Reading a nanobody interface through its substitutions

The target is a DUF2750 domain-containing protein: MTQSNTPNVPNDPSERFNLFFKAAATDKKIWLLIDEHGSVMLNTEDEECVPVWPSEEHALMWATGEWEGFTAEPISLAKWKSRWTHGLEDDELSLVVFPDQEGEGIVLYPDEFEMELTKREAKVKK

The starting nanobody, numbered sequentially rather than by an antibody scheme: QVQLQESGGGLVQAGGSLRLSCAASGTTLSSLTNGWYRQAPGKEREFVATITKGGHTDYADSVKGRFTISRDNAKNTVYLQMNSLKPEDTAVYYCAVSESFVSLDFYWGQGTQVTVSS

Folding the sequences together gives this model.
């Protein structure tokens, strides 16, 4: 029998996507990494993306190398819908959901992200 | 050189109104996220209101329903209409801009004093 004390980080981006939205809808929080200059931003080809994580621990595990010293910041789902979706849209920023250490993950436009979040919230209420 | 110049501050009775202006030069406000912040004596600077490049606005809970941020792109000026002022609104008010919604690298104006007497 094998026990692990580390949080689950699936290799499959689809599994990370599902884990993220399940956690966000359940805990009612979205986690970012920030420093004194603002949020982490990643470039994937021609898209600027803000990465998001399902928990403080997952975010901090990712914060290595050039990202050392960043802190995990929770954003409530209410604040996300009222402020973040619109702010990201107006800046033409996308989201990369629970990226791996290479920065790879499923990318969503902010409105697509909010739609998925709302869908998952409805499932939790059942 | 980016310059932000606030005006419109002053002394006002509780319940009164003021309109703050922030004229910008060396940049175009509609290409930036704009905001108003305030700092009361002995306190840290706090968020008051923001307007995005696309015109979406948001407010601190303490000012919702009383303050309105707006922008006149032709005049390159952002405004803060402050109604139903309270003594706790007394502060230096700063105009601020940043290159993106998620950036904390602000350009700041010099500030304008607002004093609300009871």
């Amino acid at each position: 029998m094998t026990q692990s004390n580390t949080p689950n980080v699936p290799n499959d981006p689809s599994e990370r996507f599902n884990l993220f939205f399940k956690a966000a809808a359940t805990d009612k929080k979205i986690w970012l990494l920030i420093d004194e200059h603002g949020s982490v931003m990643l470039n994937t080809e021609d898209e600027e993306c803000v990465p998001v994580w399902p928990s403080e621990e997952h975010a901090l595990m990712w914060a290595t190398g050039e990202w050392e010293g960043f802190t995990a910041e929770p954003i409530s789902l209410a604040k996300w819908k009222s402020r973040w979706t619109h702010g990201l849209e107006d800046d033409e920023l996308s989201l990369v959901v629970f990226p791996d250490q290479e920065g790879e993950g499923i990318v969503l436009y902010p409105d697509e992200f909010e739609m998925e979040l709302t869908k998952r919230e409805a499932k939790v209420k059942k | 050189q980016v310059q932000l110049q606030e005006s419109g501050g002053g002394l006002v009775q509780a319940g009164g109104s003021l309109r703050l202006s922030c004229a910008a030069s060396g940049t175009t406000l509609s290409s930036l996220t704009n905001g108003w912040y305030r700092q009361a004596p002995g306190k840290e600077r706090e968020f008051v209101a923001t307007i995005t490049k696309g015109g979406h606005t948001d407010y601190a809970d303490s000012v919702k329903g009383r303050f309105t941020i707006s922008r006149d792109n032709a005049k390159n000026t952002v405004y803060l209409q402050m109604n139903s002022l309270k003594p706790e609104d007394t502060a230096v008010y700063y105009c601020a801009v940043s290159e993106s919604f998620v950036s904390l690298d602000f350009y700041w104006g010099q500030g304008t004093q607002v004093t609300v007497s009871s």

All structures and binding effects here are computed, and only experiments could confirm them.

What happens when the binder takes His56Val in CDR2 and Asp105Gly in CDR3?

Prediction: The candidate ranks far worse than the start. His56 rests against the target's His86, and Asp105 hydrogen-bonds to the target's His37. Neither replacement can make a side-chain hydrogen bond, but the new complex is too uncertain to show what fails.

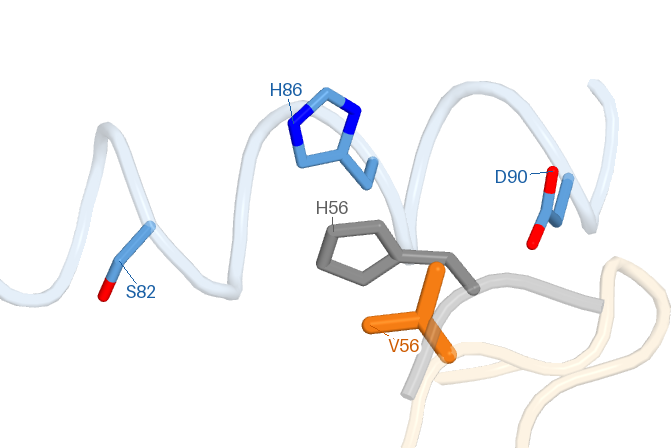
His56Val near the target's Ser82, His86 and Asp90, with the old side chain gray, the new one orange and target residues blue. Here and below, any dashes link polar atoms that lie close in one sampled model; the discussion ignores those that don't recur across predictions.

How does the start respond to Phe101Ala and Leu104Gly in CDR3?

Prediction: A large loss. Phe101 lies against the target's Arg83, Trp84 and Gly87, and Leu104 against its Glu36, His37 and Gly38. The candidate cannot be placed reliably, plausibly because so much nonpolar surface disappears at once.

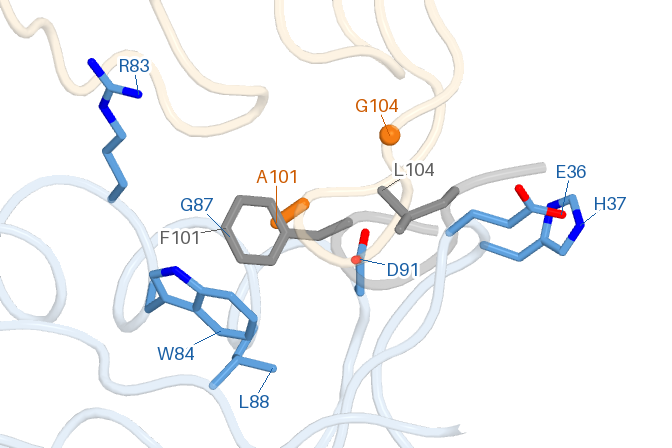
Phe101Ala and Leu104Gly with the target's Glu36, His37, Arg83, Trp84 and Gly87.

What about Thr52Asp in CDR2, together with Phe101Tyr?

Prediction: This ranks worse than the start. Tyrosine preserves the contacts of Phe101. Thr52, however, hydrogen-bonds to the target's Asp90, and aspartate replaces that bond with neighboring negative charges. Repulsion is a likely cause, though the added tyrosine hydroxyl could also matter.

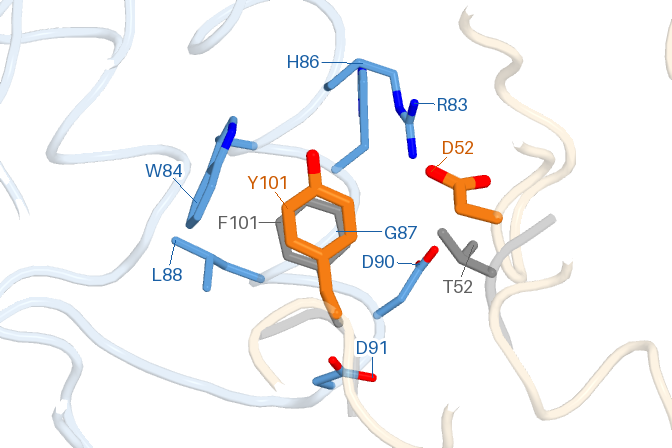
Thr52Asp and Phe101Tyr with the target's Arg83, Trp84, Gly87 and Asp90.

Where do Thr52Arg and Phe101Leu leave the design?

Prediction: It ranks far worse. Arg52 forms a salt bridge with the target's Asp90. Leu101 reaches the target's Leu88 but gives up Arg83, and the binder's Val102 loses touch with the target's Leu93. Complementary charge does not carry this pair, perhaps because leucine cannot reproduce a broad aromatic face.

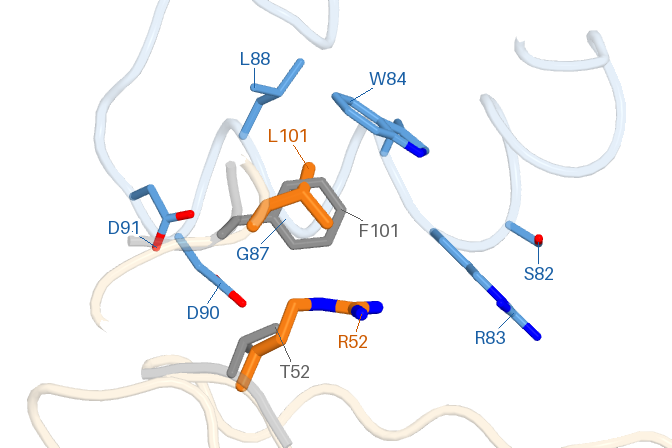
Thr52Arg and Phe101Leu with the target's Arg83, Trp84, Leu88 and Asp90.

What follows from Thr52Leu with Ser100Asn in CDR3?

Prediction: A gain, making this the current lead. Leu52 trades the hydrogen bond to the target's Asp90 for contact with its His86, while Asn100 settles against the target's Asp91, which serine only grazes. The binder's Lys53 also meets Asp90, and its Asp58 bonds to the target's Ser82. A closer fit may explain the gain, and either substitution could supply it.

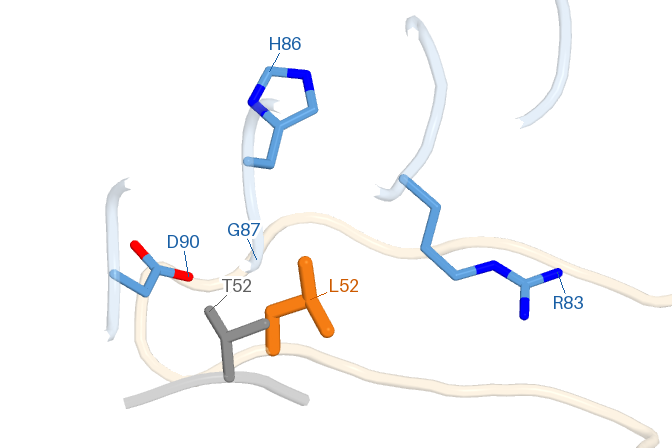
Thr52Leu with the target's Arg83, His86, Gly87 and Asp90.

With those carried forward, how do Ser103Leu and Leu104Lys fare in CDR3?

Prediction: They rank worse than the current lead. Leu103 skims the target's His37 and Gly38 just as serine does, and Lys104 keeps leucine's contacts, including the backbone hydrogen bond to His37. Elsewhere, the binder's Asp58 releases the target's Ser82, and Phe101 slips off the target's Leu88. The local contacts offer no clear explanation.

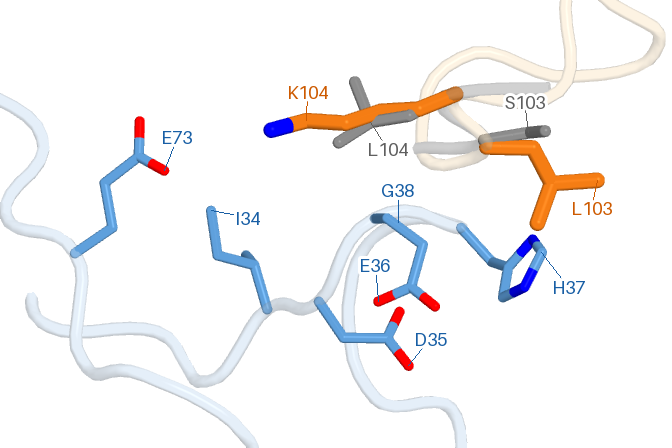
Ser103Leu and Leu104Lys with the target's Glu36, His37 and Gly38.

What is the effect of Gly54Lys in CDR2 with Asp105Asn?

Prediction: The candidate ranks far better and becomes the current lead. Lys54 keeps glycine's backbone hydrogen bond to the target's Asp90, and Asn105 keeps aspartate's bond to the target's His37. The binder's Leu52 and Lys53 add contacts with Asp90, although Lys53 loses its salt bridge to the target's Asp91, and CDR3 loses touch with the target's Met41 and Leu88. Both substitutions make the binder more positive, which may suit this acidic surface, but their contributions cannot be separated.

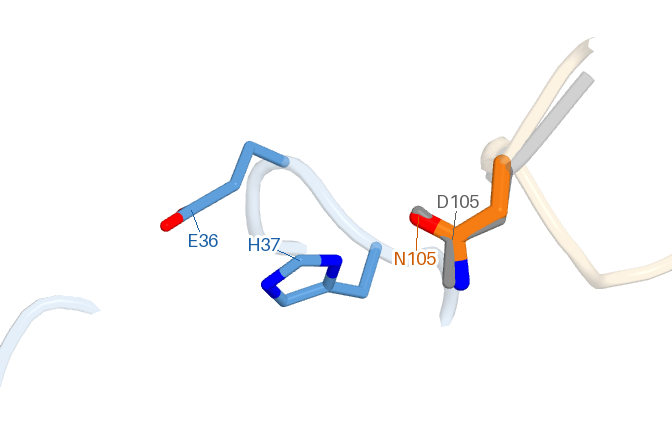
Asp105Asn beside the target's Glu36 and His37.

Building on that design, what do Leu52Met and Lys54Arg do?

Prediction: The ranking is about the same, so the current lead stays. Met52 extends leucine's contacts to the target's Arg83 and Gly87. Arg54 adds a salt bridge to the target's Glu92 and a hydrogen bond to the backbone of its Glu89. Flexible side chains pay to become ordered and shed water, which may offset these additions.

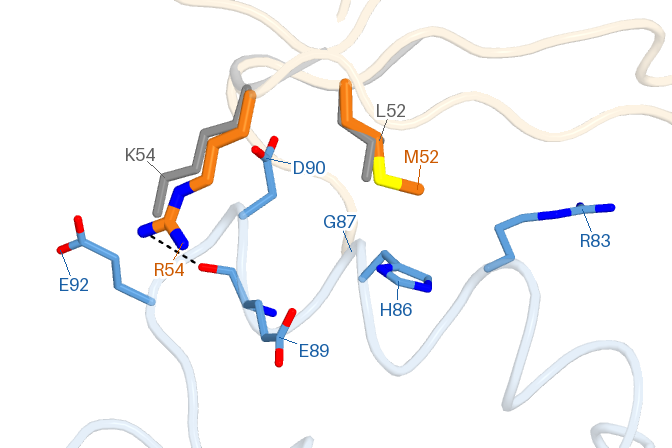
Leu52Met and Lys54Arg with the target's Arg83, His86, Gly87, Glu89, Asp90 and Glu92.

How do Lys53Arg and Asp58Ser, both in CDR2, compare?

Prediction: They bring a loss. Arg53 adds salt bridges to the target's Asp90 and Asp91. Ser58, though, gives up aspartate's hydrogen bond to the target's Ser82 and salt bridge to its Arg83, and the binder's His56 loses its bond to the Ser82 backbone. That polar network may be worth more than the new charge pairs.

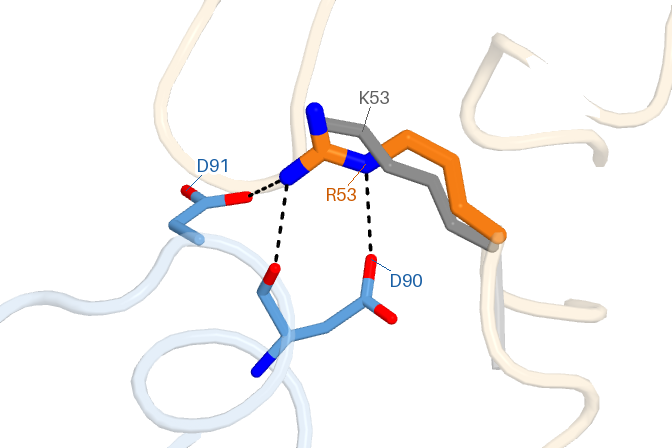
Lys53Arg beside the target's Asp90 and Asp91.

Suppose the current lead takes Tyr59Gly in CDR2 and Phe101Val?

Prediction: It ranks worse. Tyr59 only brushes the target's Arg83, and glycine makes no lasting contact. Val101 exchanges Arg83 for the target's Leu88, while the binder's Leu52 and Lys53 lose contacts with the target's Asp90. The missing ring at 101 may be responsible, though glycine could also loosen the binder's backbone.

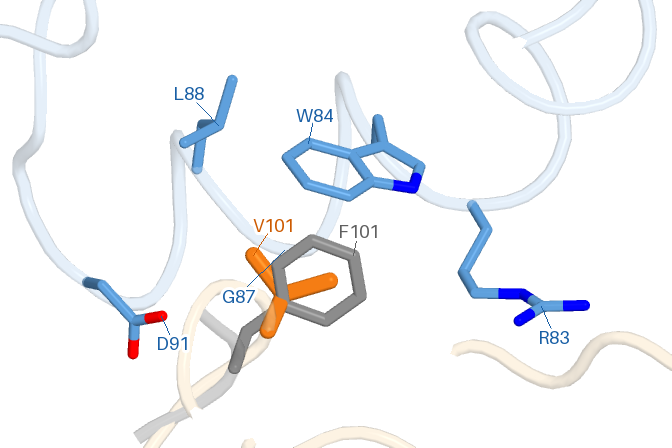
Phe101Val with the target's Arg83, Trp84, Gly87 and Leu88.

What comes of combining His56Thr with Asp58His?

Prediction: A large loss. Thr56 hardly reaches the target's His86 and lacks histidine's bond to the backbone of its Ser82. His58 still touches the target's Arg83, but without aspartate's salt bridge or bond to Ser82. The binder's framework residue Phe47 also leaves Arg83, suggesting a weaker hold on this helix.

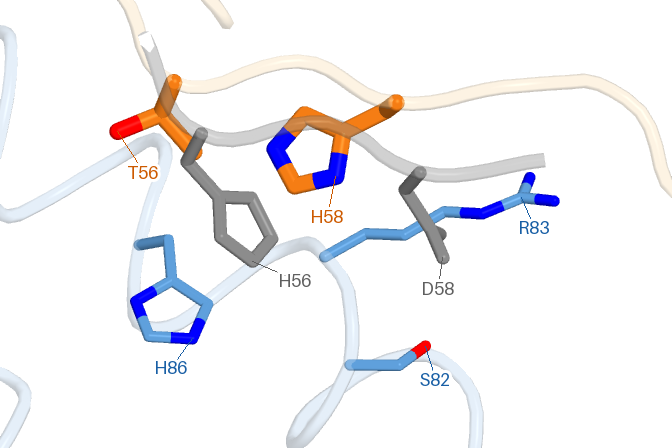
His56Thr and Asp58His with the target's Ser82, Arg83 and His86.

And Thr33Ser in CDR1, paired with Lys54Leu?

Prediction: This candidate ranks worse. Ser33 loses threonine's faint contact with the target's Asp90, while Leu54 keeps the backbone bond to Asp90 and leans against it. Removing positive charge near acidic residues is a plausible cost, consistent with the level result for the candidate carrying Arg54.

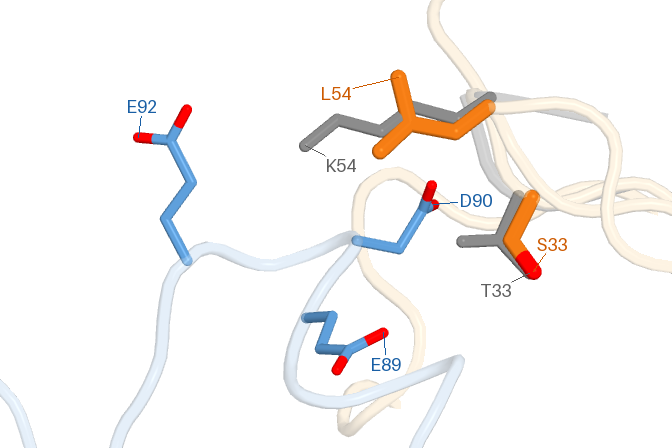
Thr33Ser and Lys54Leu with the target's Glu89, Asp90 and Glu92.

How does the current lead handle Phe101Ser and Leu104Phe?

Prediction: It ranks far worse. Ser101 adds hydrogen bonds to the target's Gly87 and Asp91 but abandons its Arg83 and Trp84. Phe104 keeps leucine's contacts and also reaches the target's Ile34, while the binder's Val102 loses its backbone bond to Asp91. The new interactions apparently cannot replace the ring at 101, although phenylalanine may itself be unfavorable at 104.

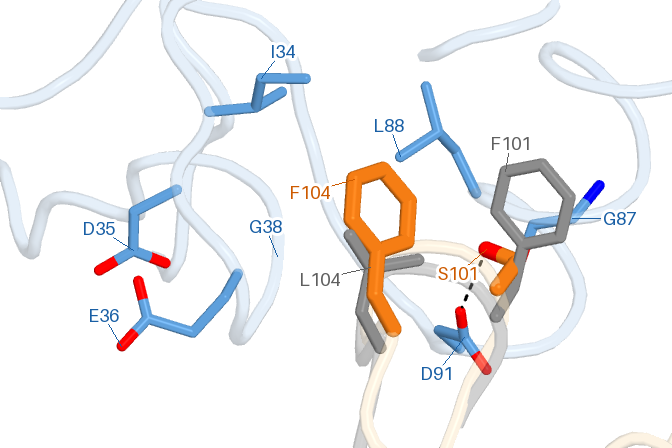
Phe101Ser and Leu104Phe with the target's Ile34, Glu36, Gly87 and Asp91.

What do Tyr59Val and Asn100Pro bring?

Prediction: They bring a large loss. Val59 drops tyrosine's light touch on the target's Arg83, and Pro100 largely withdraws from the target's Asp91. The binder's Leu52 and Lys53 also lose contacts with the target's Asp90. Proline restricts the backbone and may distort CDR3, but both candidates that replace Tyr59 rank worse, so that position could contribute.

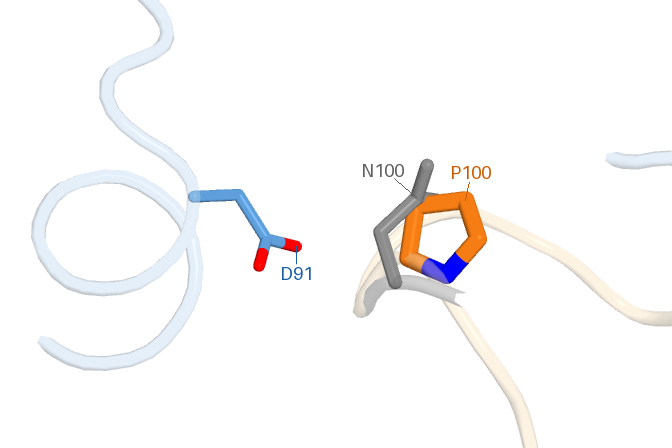
Asn100Pro beside the target's Asp91.

Where does Leu52Gln with Phe101Ala rank?

Prediction: Far worse than the current lead. Gln52 hydrogen-bonds to the backbone of the target's Arg83 and Gly87, but gives up leucine's contact with its His86 and Asp90. Ala101 keeps the backbone bond to the target's Asp91 yet no longer reaches Arg83 or Trp84. Polar bonds again seem a poor exchange for nonpolar contact.

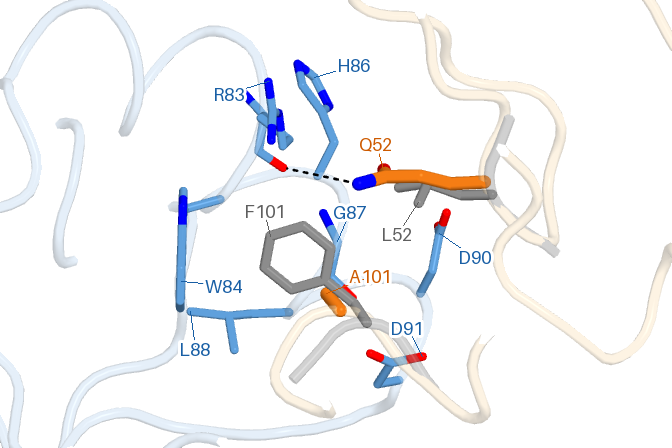
Leu52Gln and Phe101Ala with the target's Arg83, Trp84, His86, Gly87 and Asp90.

The best design overall carries Thr52Leu, Gly54Lys, Ser100Asn and Asp105Asn. It ranks far better than the start, and its interface is predicted with confidence.

Its sequence is: QVQLQESGGGLVQAGGSLRLSCAASGTTLSSLTNGWYRQAPGKEREFVATILKKGHTDYADSVKGRFTISRDNAKNTVYLQMNSLKPEDTAVYYCAVSENFVSLNFYWGQGTQVTVSS

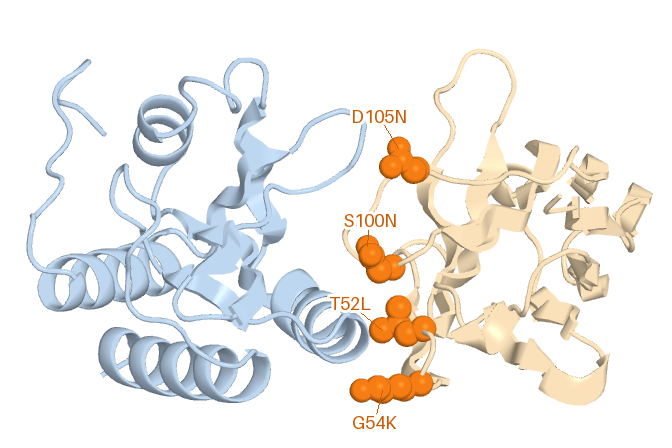
The final complex, with the target pale blue, the binder pale orange and side chains that differ from the start as orange spheres.

What, then, does this target want from a binder? Because substitutions come in pairs, each preference is an inference. In CDR3, the predictions favor phenylalanine at 101, covering the target's Arg83, Trp84 and Gly87; every candidate that replaces it ranks worse. They favor asparagine at 100 against the target's Asp91 and at 105 against its His37, and leucine at 104 along its Glu36 to Gly38. The binder's Val102 and Leu104 also make backbone hydrogen bonds to the target's Ser39 and His37, so the loop's shape is worth preserving.

In CDR2, the predictions favor leucine or methionine at 52 against the target's His86, and lysine at 53 with lysine or arginine at 54 near its Asp90. The binder's His56 and Asp58, supported by Phe47, hold the target's Ser82, Arg83 and His86, so positive charge suits the acidic patch while a negative charge suits Arg83.

The predictions argue against shrinking Phe101, placing aspartate at 52, putting proline at 100, or disturbing His56, Asp58 and Tyr59. Extra salt bridges and hydrogen bonds do not by themselves bring a predicted gain, least of all when they come at the expense of the existing fit.